# Editing an antibody Fv against a HigA2-like protein

The surface this antibody covers is largely helical, with charged and polar side chains surrounding a few hydrophobic ones. It belongs to a HigA2-like helix-turn-helix domain-containing protein from an unclassified Mesorhizobium.

Target sequence: MAATHPRRMNREGNSDTINLRSSSKAARDELRSALTATVARRELSQTDAAKLCRTDQPTMSKVMAGRVDSISIDQLARWLTALGCTVEIHLYGPVVDQDGALRVVIHE

Starting Fv: VH: EVQLVQSGAEVKKPGESLKISCKGSGYNFTTHIVGWVRQMPGKGLEWMGDILALIDSATYSEKFKVQVTISADKSISTAYLQWSSLKASDTAMYYCARLRIGRSPSGGAYLDYWGQGTLVTVSS VL: DIVMTQTPLSLSVTPGQPASISCRSSQSLLSYDGNTLLHWYLQKPGQSPQLLIYKVSNRASGVPDRFSGSGSGTDFTLKISRVEAEDVGVYYCSQDFSIHTTFGQGTKVEIK

A model of the two together, with the target as the first chain:
């Protein structure tokens, strides 16, 4: 009988069968929330935020309102850096008997 | 106070390269947008493009996107407008201008400070 | 790009008389945050352009109250209630609703 590896368990029921688009959606929602918080913290109007992010105000407004489900992690990261945030991507190697994960961690 | 100081007048021949500059002072250059505006002799104002130096991100008018390069050097608070091969039709006055970025609710973007202009003359 | 159309392109005014310049945009300039991003610039002879009015109706610092702006949506007007000799120059409307700033063709104002 092989001992159970302590890191095999996913307490929230996530598994390898979860669509990467679903995991990507959760990560995009976290980054979109960070975008909204950053704009508020800097006290920027949506027009000024759009200019800094090199996009138009209708697009910025729709993304911040959650009306654009298809916006990429790349685009959100680029917008966050345009607003002065540092975005780092950390890759941890595979762990035996653990599912892969895509997570966003916000540091204040 | 806020100032935009441009490089001096240029007299060039067709086919030569050119890079003109706009140095910003009295504000945080890196986090603001600087635009370039052309005025041909006797003509109106034409927005050429602008740049956010923080992320080295330039945006161009469709008319100018293949004709010029807009860049910046954050370390010396300077924006640049550059041609690889000048034409006689590039003879014009070139202005840089800062796009105001303000706090809500008084936000909104407009060109609040302008450089003195750089006259570029291209003739044989 | 948003097209800005000014009329007239040239205006000759008797000193002390009013002047009016029209600017029309190819689409609404009203942002979702309630700002209308239509501006006016004046370029006096031999000078750089200078901000005259921002966001339709707000006078820039030092601009006399004889200058006023109005309008909404796609139609905007700059008025000079009594034209003076120092008001000579070219007036440009512009928009910053888009990431591509655009200018009107300019209206040359002269004293006759």
């Amino acid at each position: 009988m092989a001992a159970t590896h302590p890191r095999r368990m996913n307490r929230e029921g996530n598994s390898d069968t979860i669509n990467l688009r679903s995991s990507s959606k959760a990560a995009r929602d976290e980054l979109r929330s960070a975008l909204t918080a950053t704009v508020a913290r800097r006290e920027l109007s949506q027009t000024d935020a759009a200019k800094l992010c090199r996009t138009d105000q209708p697009t910025m407004s729709k993304v911040m309102a959650g009306r654009v489900d298809s916006i990429s992690i790349d685009q959100l990261a680029r917008w966050l850096t345009a607003l002065g945030c540092t975005v780092e991507i950390h890759l941890y190697g595979p762990v035996v008997d653990q599912d892969g994960a895509l997570r966003v961690v916000i540091h204040e | 106070e806020v100032q935009l100081v441009q490089s001096g007048a240029e007299v060039k021949k067709p086919g030569e390269s050119l890079k003109i500059s706009c140095k910003g002072s009295g504000y945080n250059f890196t986090t603001h947008i600087v635009g370039w505006v052309r005025q041909m002799p006797g003509k109106g104002l034409e927005w050429m493009g602008d740049i956010l130096a923080l992320i080295d991100s330039a945006t161009y008018s469709e008319k100018f996107k293949v004709q010029v390069t807009i860049s910046a050097d954050k370390s010396i608070s300077t924006a640049y407008l550059q041609w690889s091969s000048l034409k006689a039709s590039d003879t014009a006055m070139y202005y840089c201008a800062r796009l105001r970025i303000g706090r809500s609710p008084s936000g909104g973007a407009y060109l609040d400070y302008w450089g003195q202009g750089t006259l570029v003359t291209v003739s044989s | 790009d948003i097209v800005m159309t000014q009329t007239p392109l040239s205006l000759s005014v008797t000193p002390g008389q009013p002047a009016s310049i029209s600017c029309r945009s190819s689409q609404s300039l009203l942002s979702y945050d309630g700002n209308t991003l239509l501006h006016w610039y004046l370029q006096k002879p031999g000078q750089s352009p200078q901000l005259l009015i921002y966001k339709v109706s707000n006078r820039a610092s030092g601009v006399p109250d004889r200058f006023s702006g109005s309008g909404s949506g796609t139609d905007f007007t700059l008025k000079i209630s009594r034209v003076e000799a120092e008001d000579v120059g070219v007036y440009y409307c512009s928009q910053d609703f888009s990431i591509h700033t655009t200018f009107g063709q300019g209206t040359k104002v002269e004293i006759k």

Binder residues are marked HC (heavy chain) or LC (light chain) and numbered sequentially along each chain. Every structure and every verdict on binding here is computed, not measured. Each round edits the running best, initially the starting Fv, and only improvements carry forward.

## Round 1: methionine in place of HC Ile55, glutamate in place of HC Arg103

Problem: Does this variant retain less affinity than the running best?

Solution: Yes, it is predicted to retain less. HC Ile55 originally rests against target Thr81 and Ala82, while HC Arg103 forms a salt bridge with target Glu43. Glutamate could repel that acid, but the variant cannot be placed reliably, and either edit may contribute.

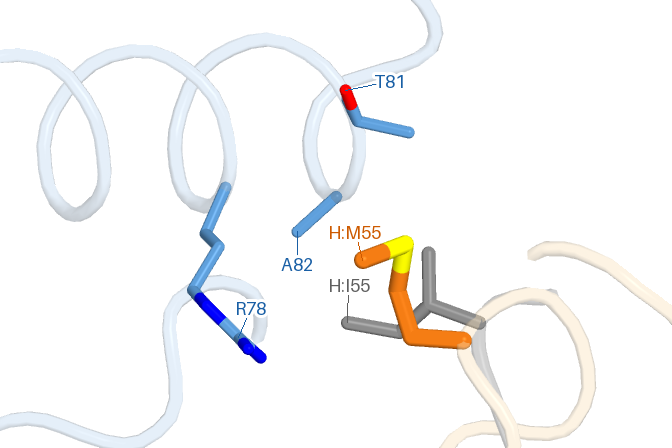
Methionine in place of HC Ile55 near target Arg78, Thr81 and Ala82, with the old side chain gray, the new orange and target residues blue. These views use one predicted model apiece and draw its polar contacts as dashes; the discussion ignores those that don't recur across predictions.

## Round 2: lysine in place of HC Arg103

Problem: Is there any binding benefit from lysine here?

Solution: Neither benefit nor harm is predicted. The salt bridge disappears, and lysine only grazes target Arg42 and Glu43. That bridge seems dispensable, at least while the position stays positive.

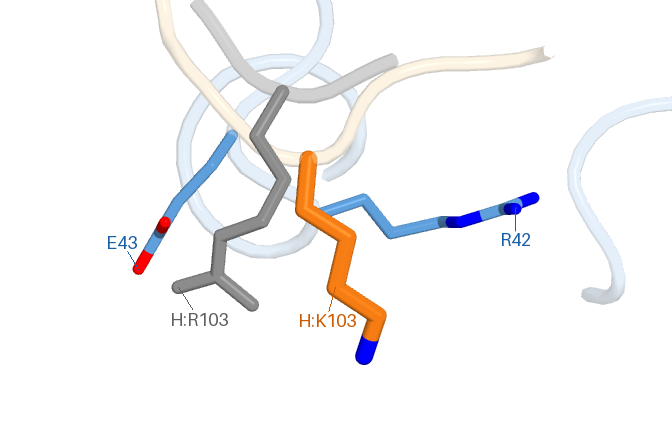
Lysine in place of HC Arg103, near target Arg42 and Glu43.

## Round 3: proline in place of HC Ala109

Problem: Imagine the running best with only this edit. How does its affinity compare?

Solution: Predicted affinity is higher, and proline carries forward. Alanine touches only target Lys51, whereas proline also meets Thr47 and Asp48. HC Ile33 gains contact with target Leu52 too. The ring probably fills spare room and may stiffen the binder's loop.

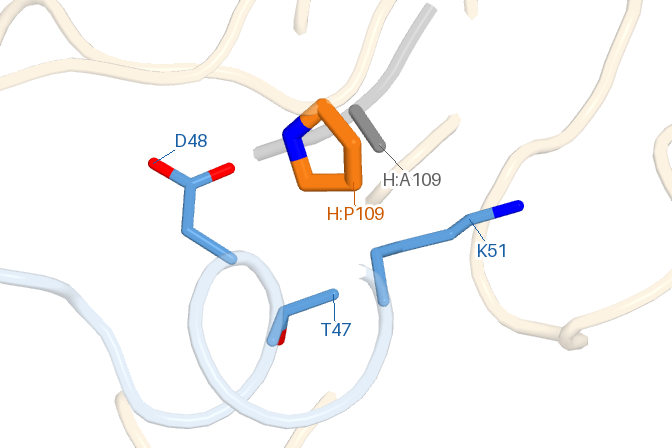
Proline in place of HC Ala109, near target Thr47, Asp48 and Lys51.

## Round 4: phenylalanine in place of LC Tyr32

Problem: A basic question, but what does removing this hydroxyl do to affinity?

Solution: It leaves predicted affinity about the same, so tyrosine stays. A backbone hydrogen bond to target Gln57 goes, but the ring still lies against target Gln57 and Ser61. The hydroxyl appears to add little.

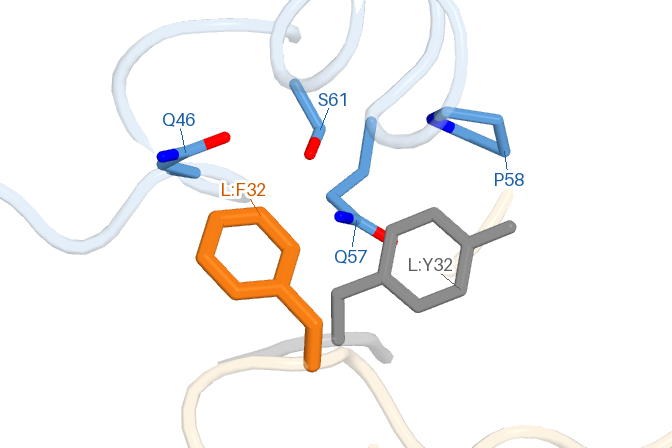
Phenylalanine in place of LC Tyr32, near target Gln57 and Ser61.

## Round 5: asparagine in place of LC Tyr32, serine in place of LC Asp33

Problem: What does this pair do to the binder's affinity?

Solution: It lowers the computed affinity. Asparagine hydrogen-bonds to target Gln46 and Ser61 but loses the backbone bond to Gln57. Serine gives up aspartate's bond to the target Gln46 backbone and merely brushes Ser45. The new bonds apparently cannot repay the combined losses.

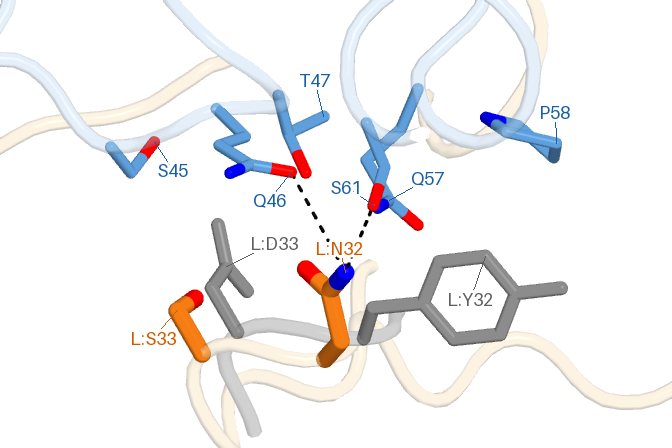
Asparagine and serine in place of LC Tyr32 and Asp33, near target Ser45, Gln46, Gln57 and Ser61.

## Round 6: alanine in place of HC Gly107

Problem: True or false: this added methyl strengthens binding.

Solution: False; modelled binding weakens. Both residues scarcely reach target Asp48, but backbone hydrogen bonds vanish between HC Gly102 and target Asp48, and between HC Ser104 and target Glu43. Glycine may permit a loop shape that alanine disturbs.

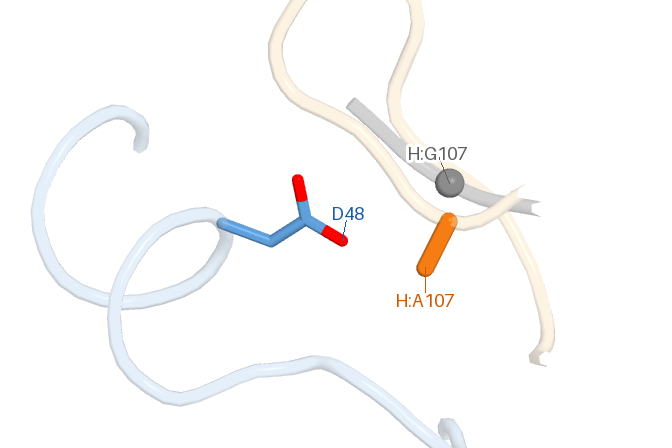
Alanine in place of HC Gly107, near target Asp48.

## Round 7: isoleucine in place of LC Leu37

Problem: Does this variant hold less affinity than the running best?

Solution: No, it is expected to hold about the same. Both isomers lean on target Thr47, so the branch position seems unimportant. Leucine stays.

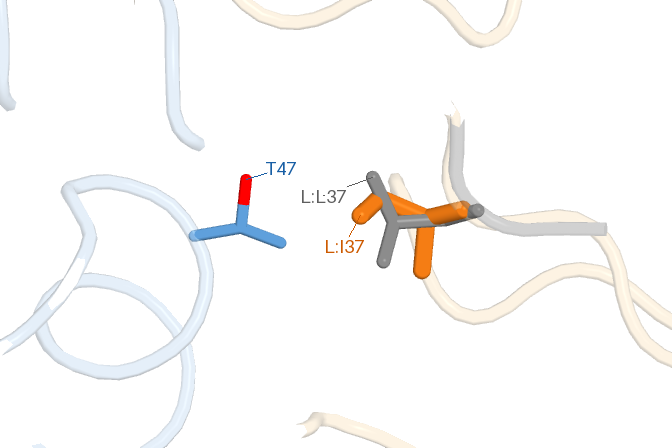
Isoleucine in place of LC Leu37, near target Thr47.

## Round 8: alanine in place of HC Ser57, tryptophan in place of HC Pro109

Problem: Any binding benefit from these edits?

Solution: None; together they are a large predicted liability. Beforehand, serine contacts target Arg54, and proline nestles against target Thr47, Asp48 and Lys51. The variant has no trustworthy bound structure. Tryptophan may be too bulky for proline's space, though its effect cannot be separated from alanine's.

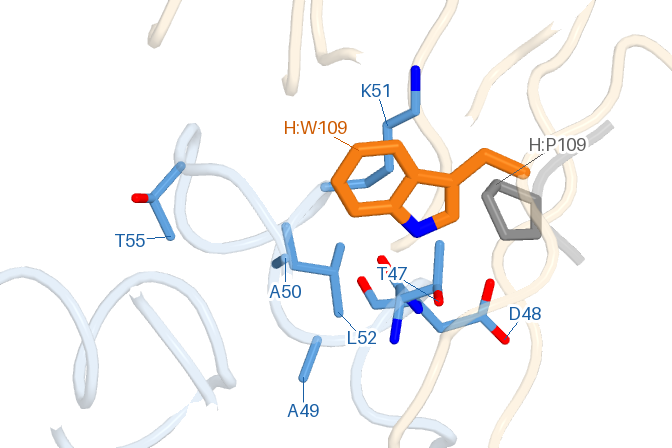
Tryptophan in place of HC Pro109, overlaid on the earlier design's pose near target Thr47, Asp48 and Lys51.

## Round 9: tyrosine in place of HC Leu52

Problem: Picture a binder differing only by this tyrosine. How does it compare?

Solution: Its computed affinity is higher, making it the running best. Tyrosine keeps leucine's contacts with target Leu52, Arg54 and Ala82 and adds a hydrogen bond to the Ala82 backbone, although HC Ile55 leaves target Thr81. Either the broad ring or the new bond could explain the gain.

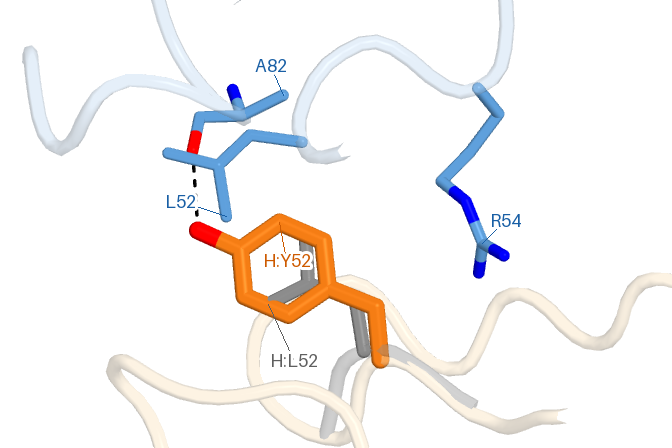
Tyrosine in place of HC Leu52, near target Leu52, Arg54 and Ala82.

## Round 10: serine in place of LC Asp96

Problem: Put simply, what does serine here do to affinity?

Solution: It reduces predicted affinity. Aspartate sits against target Lys51 in a salt bridge, while the shorter, neutral serine hardly reaches target Lys51 or Thr47. Depriving that lysine of its countercharge is the likely cost.

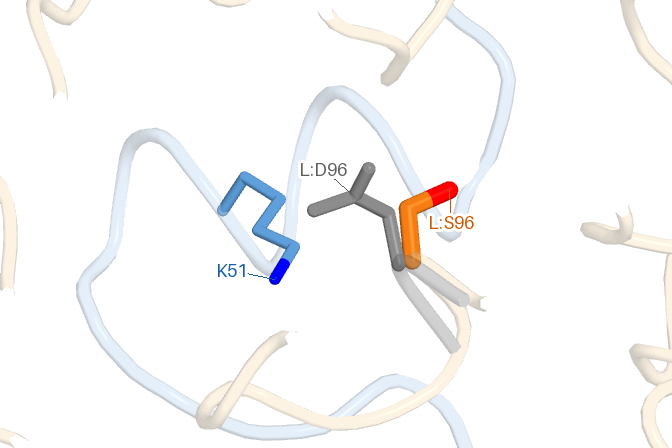
Serine in place of LC Asp96, near target Lys51.

## Round 11: leucine in place of LC Tyr32, aspartate in place of LC Ser98

Problem: What happens to affinity with both edits?

Solution: It is predicted to fall. Leucine keeps contact with target Ser61 but loses Gln57 and Pro58. Aspartate preserves the backbone bond to target Lys51, yet approaches the similarly charged target Asp56. Backbone bonds from HC Ser104 and Gly108 to the target also disappear. Lost contact and repulsion may both matter.

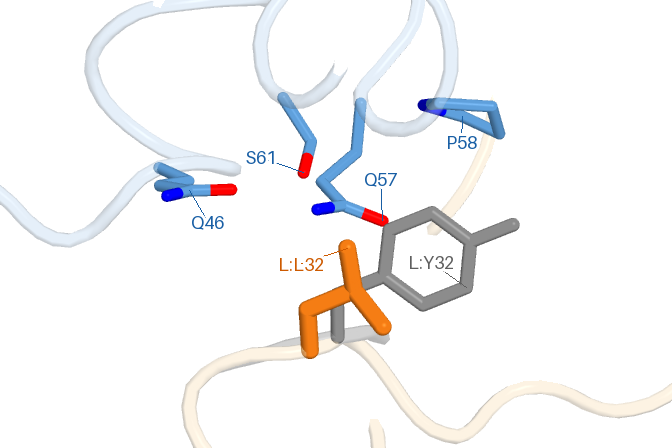
Leucine in place of LC Tyr32, near target Gln57, Pro58 and Ser61.

## Round 12: valine in place of HC Ile33

Problem: True or false: this smaller side chain strengthens binding.

Solution: False; modelled binding is essentially unchanged, and isoleucine stays. Isoleucine presses against target Lys51 and Leu52, whereas valine only skims target Leu52 and Arg54. Close packing here seems to contribute little.

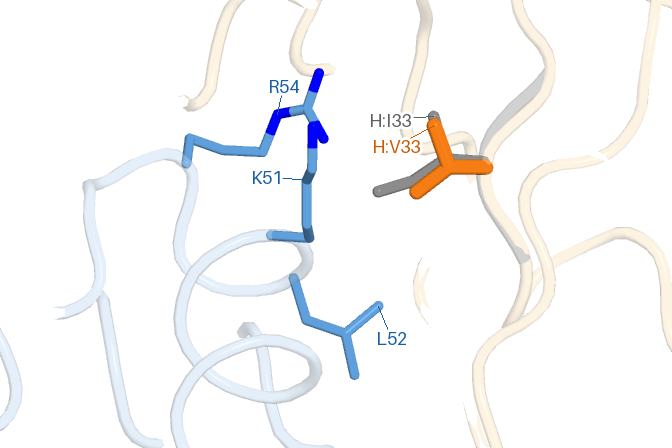
Valine in place of HC Ile33, near target Lys51, Leu52 and Arg54.

## Round 13: phenylalanine in place of HC Tyr52

Problem: Does the phenylalanine variant retain less affinity?

Solution: No, predicted affinity is comparable, so tyrosine remains. The hydrogen bond to target Ala82 is lost, while packing with target Leu52, Arg54 and Ala82 persists. This suggests that the ring, more than the hydroxyl, explains the advantage over leucine.

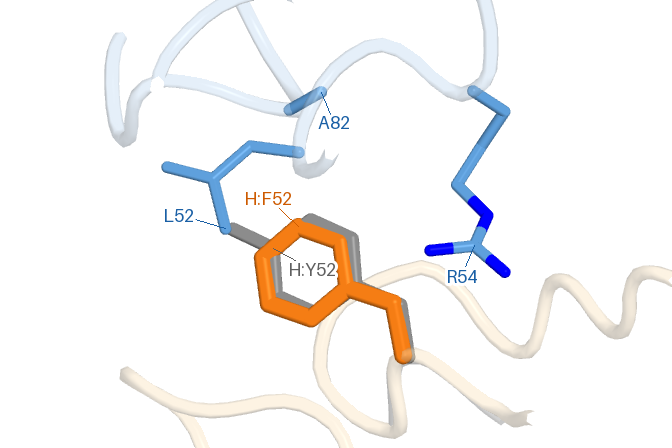
Phenylalanine in place of HC Tyr52, near target Leu52, Arg54 and Ala82.

## Round 14: arginine in place of HC Ser104, aspartate in place of LC Ser31

Problem: Does binding benefit from this pair?

Solution: Yes, a benefit is predicted, and both edits carry forward. Arginine keeps the backbone bond with target Glu43 and extends across Leu44 and Ser45. Aspartate still touches target Gln57 and adds packing and a hydrogen bond with Thr47. Meanwhile, LC Tyr32 trades its packing against target Gln57, Pro58 and Ser61 for Gln46. Either edit, or both, could supply the gain.

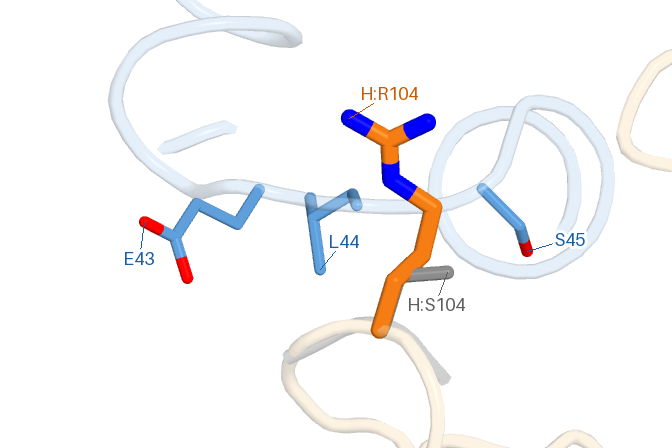
Arginine in place of HC Ser104, near target Glu43, Leu44 and Ser45.

## Round 15: histidine in place of HC Gly107, glycine in place of LC Asp33

Problem: Imagine making just these edits. How does affinity compare with the running best?

Solution: Predicted affinity is far lower. Histidine bonds to the target Glu43 backbone and covers Leu44 and Ser45, apparently displacing HC Arg104, which loses target Glu43 and Leu44. Glycine forfeits aspartate's contacts with target Ser45 and Gln46. Neither edit can be blamed alone.

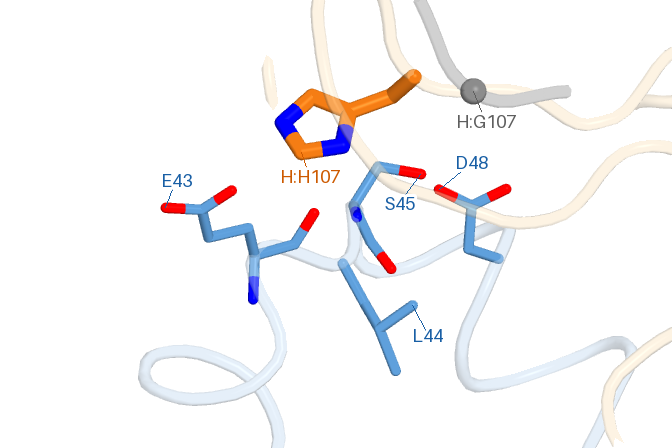
Histidine in place of HC Gly107, near target Glu43, Leu44, Ser45 and Asp48.

## What this target wants

The best design overall has proline in place of HC Ala109, tyrosine in place of HC Leu52, arginine in place of HC Ser104 and aspartate in place of LC Ser31. Its predicted binding ranks far above that of the starting Fv.

Final Fv: VH: EVQLVQSGAEVKKPGESLKISCKGSGYNFTTHIVGWVRQMPGKGLEWMGDIYALIDSATYSEKFKVQVTISADKSISTAYLQWSSLKASDTAMYYCARLRIGRRPSGGPYLDYWGQGTLVTVSS VL: DIVMTQTPLSLSVTPGQPASISCRSSQSLLDYDGNTLLHWYLQKPGQSPQLLIYKVSNRASGVPDRFSGSGSGTDFTLKISRVEAEDVGVYYCSQDFSIHTTFGQGTKVEIK

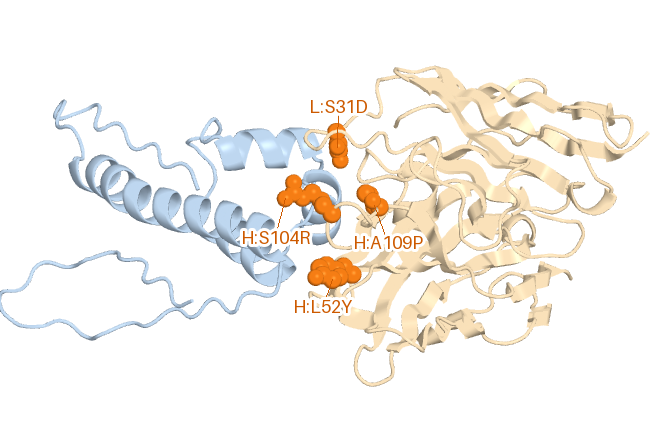
The final complex, with the target pale blue, the binder pale orange and side chains that differ from the start as orange spheres.

The predictions favor an acid at LC 96 facing target Lys51, a compact proline at HC 109 against target Thr47, Asp48 and Lys51, and an aromatic ring at HC 52 over target Leu52, Arg54 and Ala82. They also favor HC Arg104 and LC Asp31, assessed only together. HC Asp50 pairs with target Arg54 in the model, though no round probes it.

Conservative edits appear tolerated at HC 33, HC 103, LC 32 and LC 37. The predictions argue against enlarging HC Gly107 or trading LC Asp96 for serine. Less certainly, because these edits come in pairs, they discourage great bulk at HC 109, acids beside target Glu43 or Asp56, and giving up the ring at LC 32 or the aspartate at LC 33.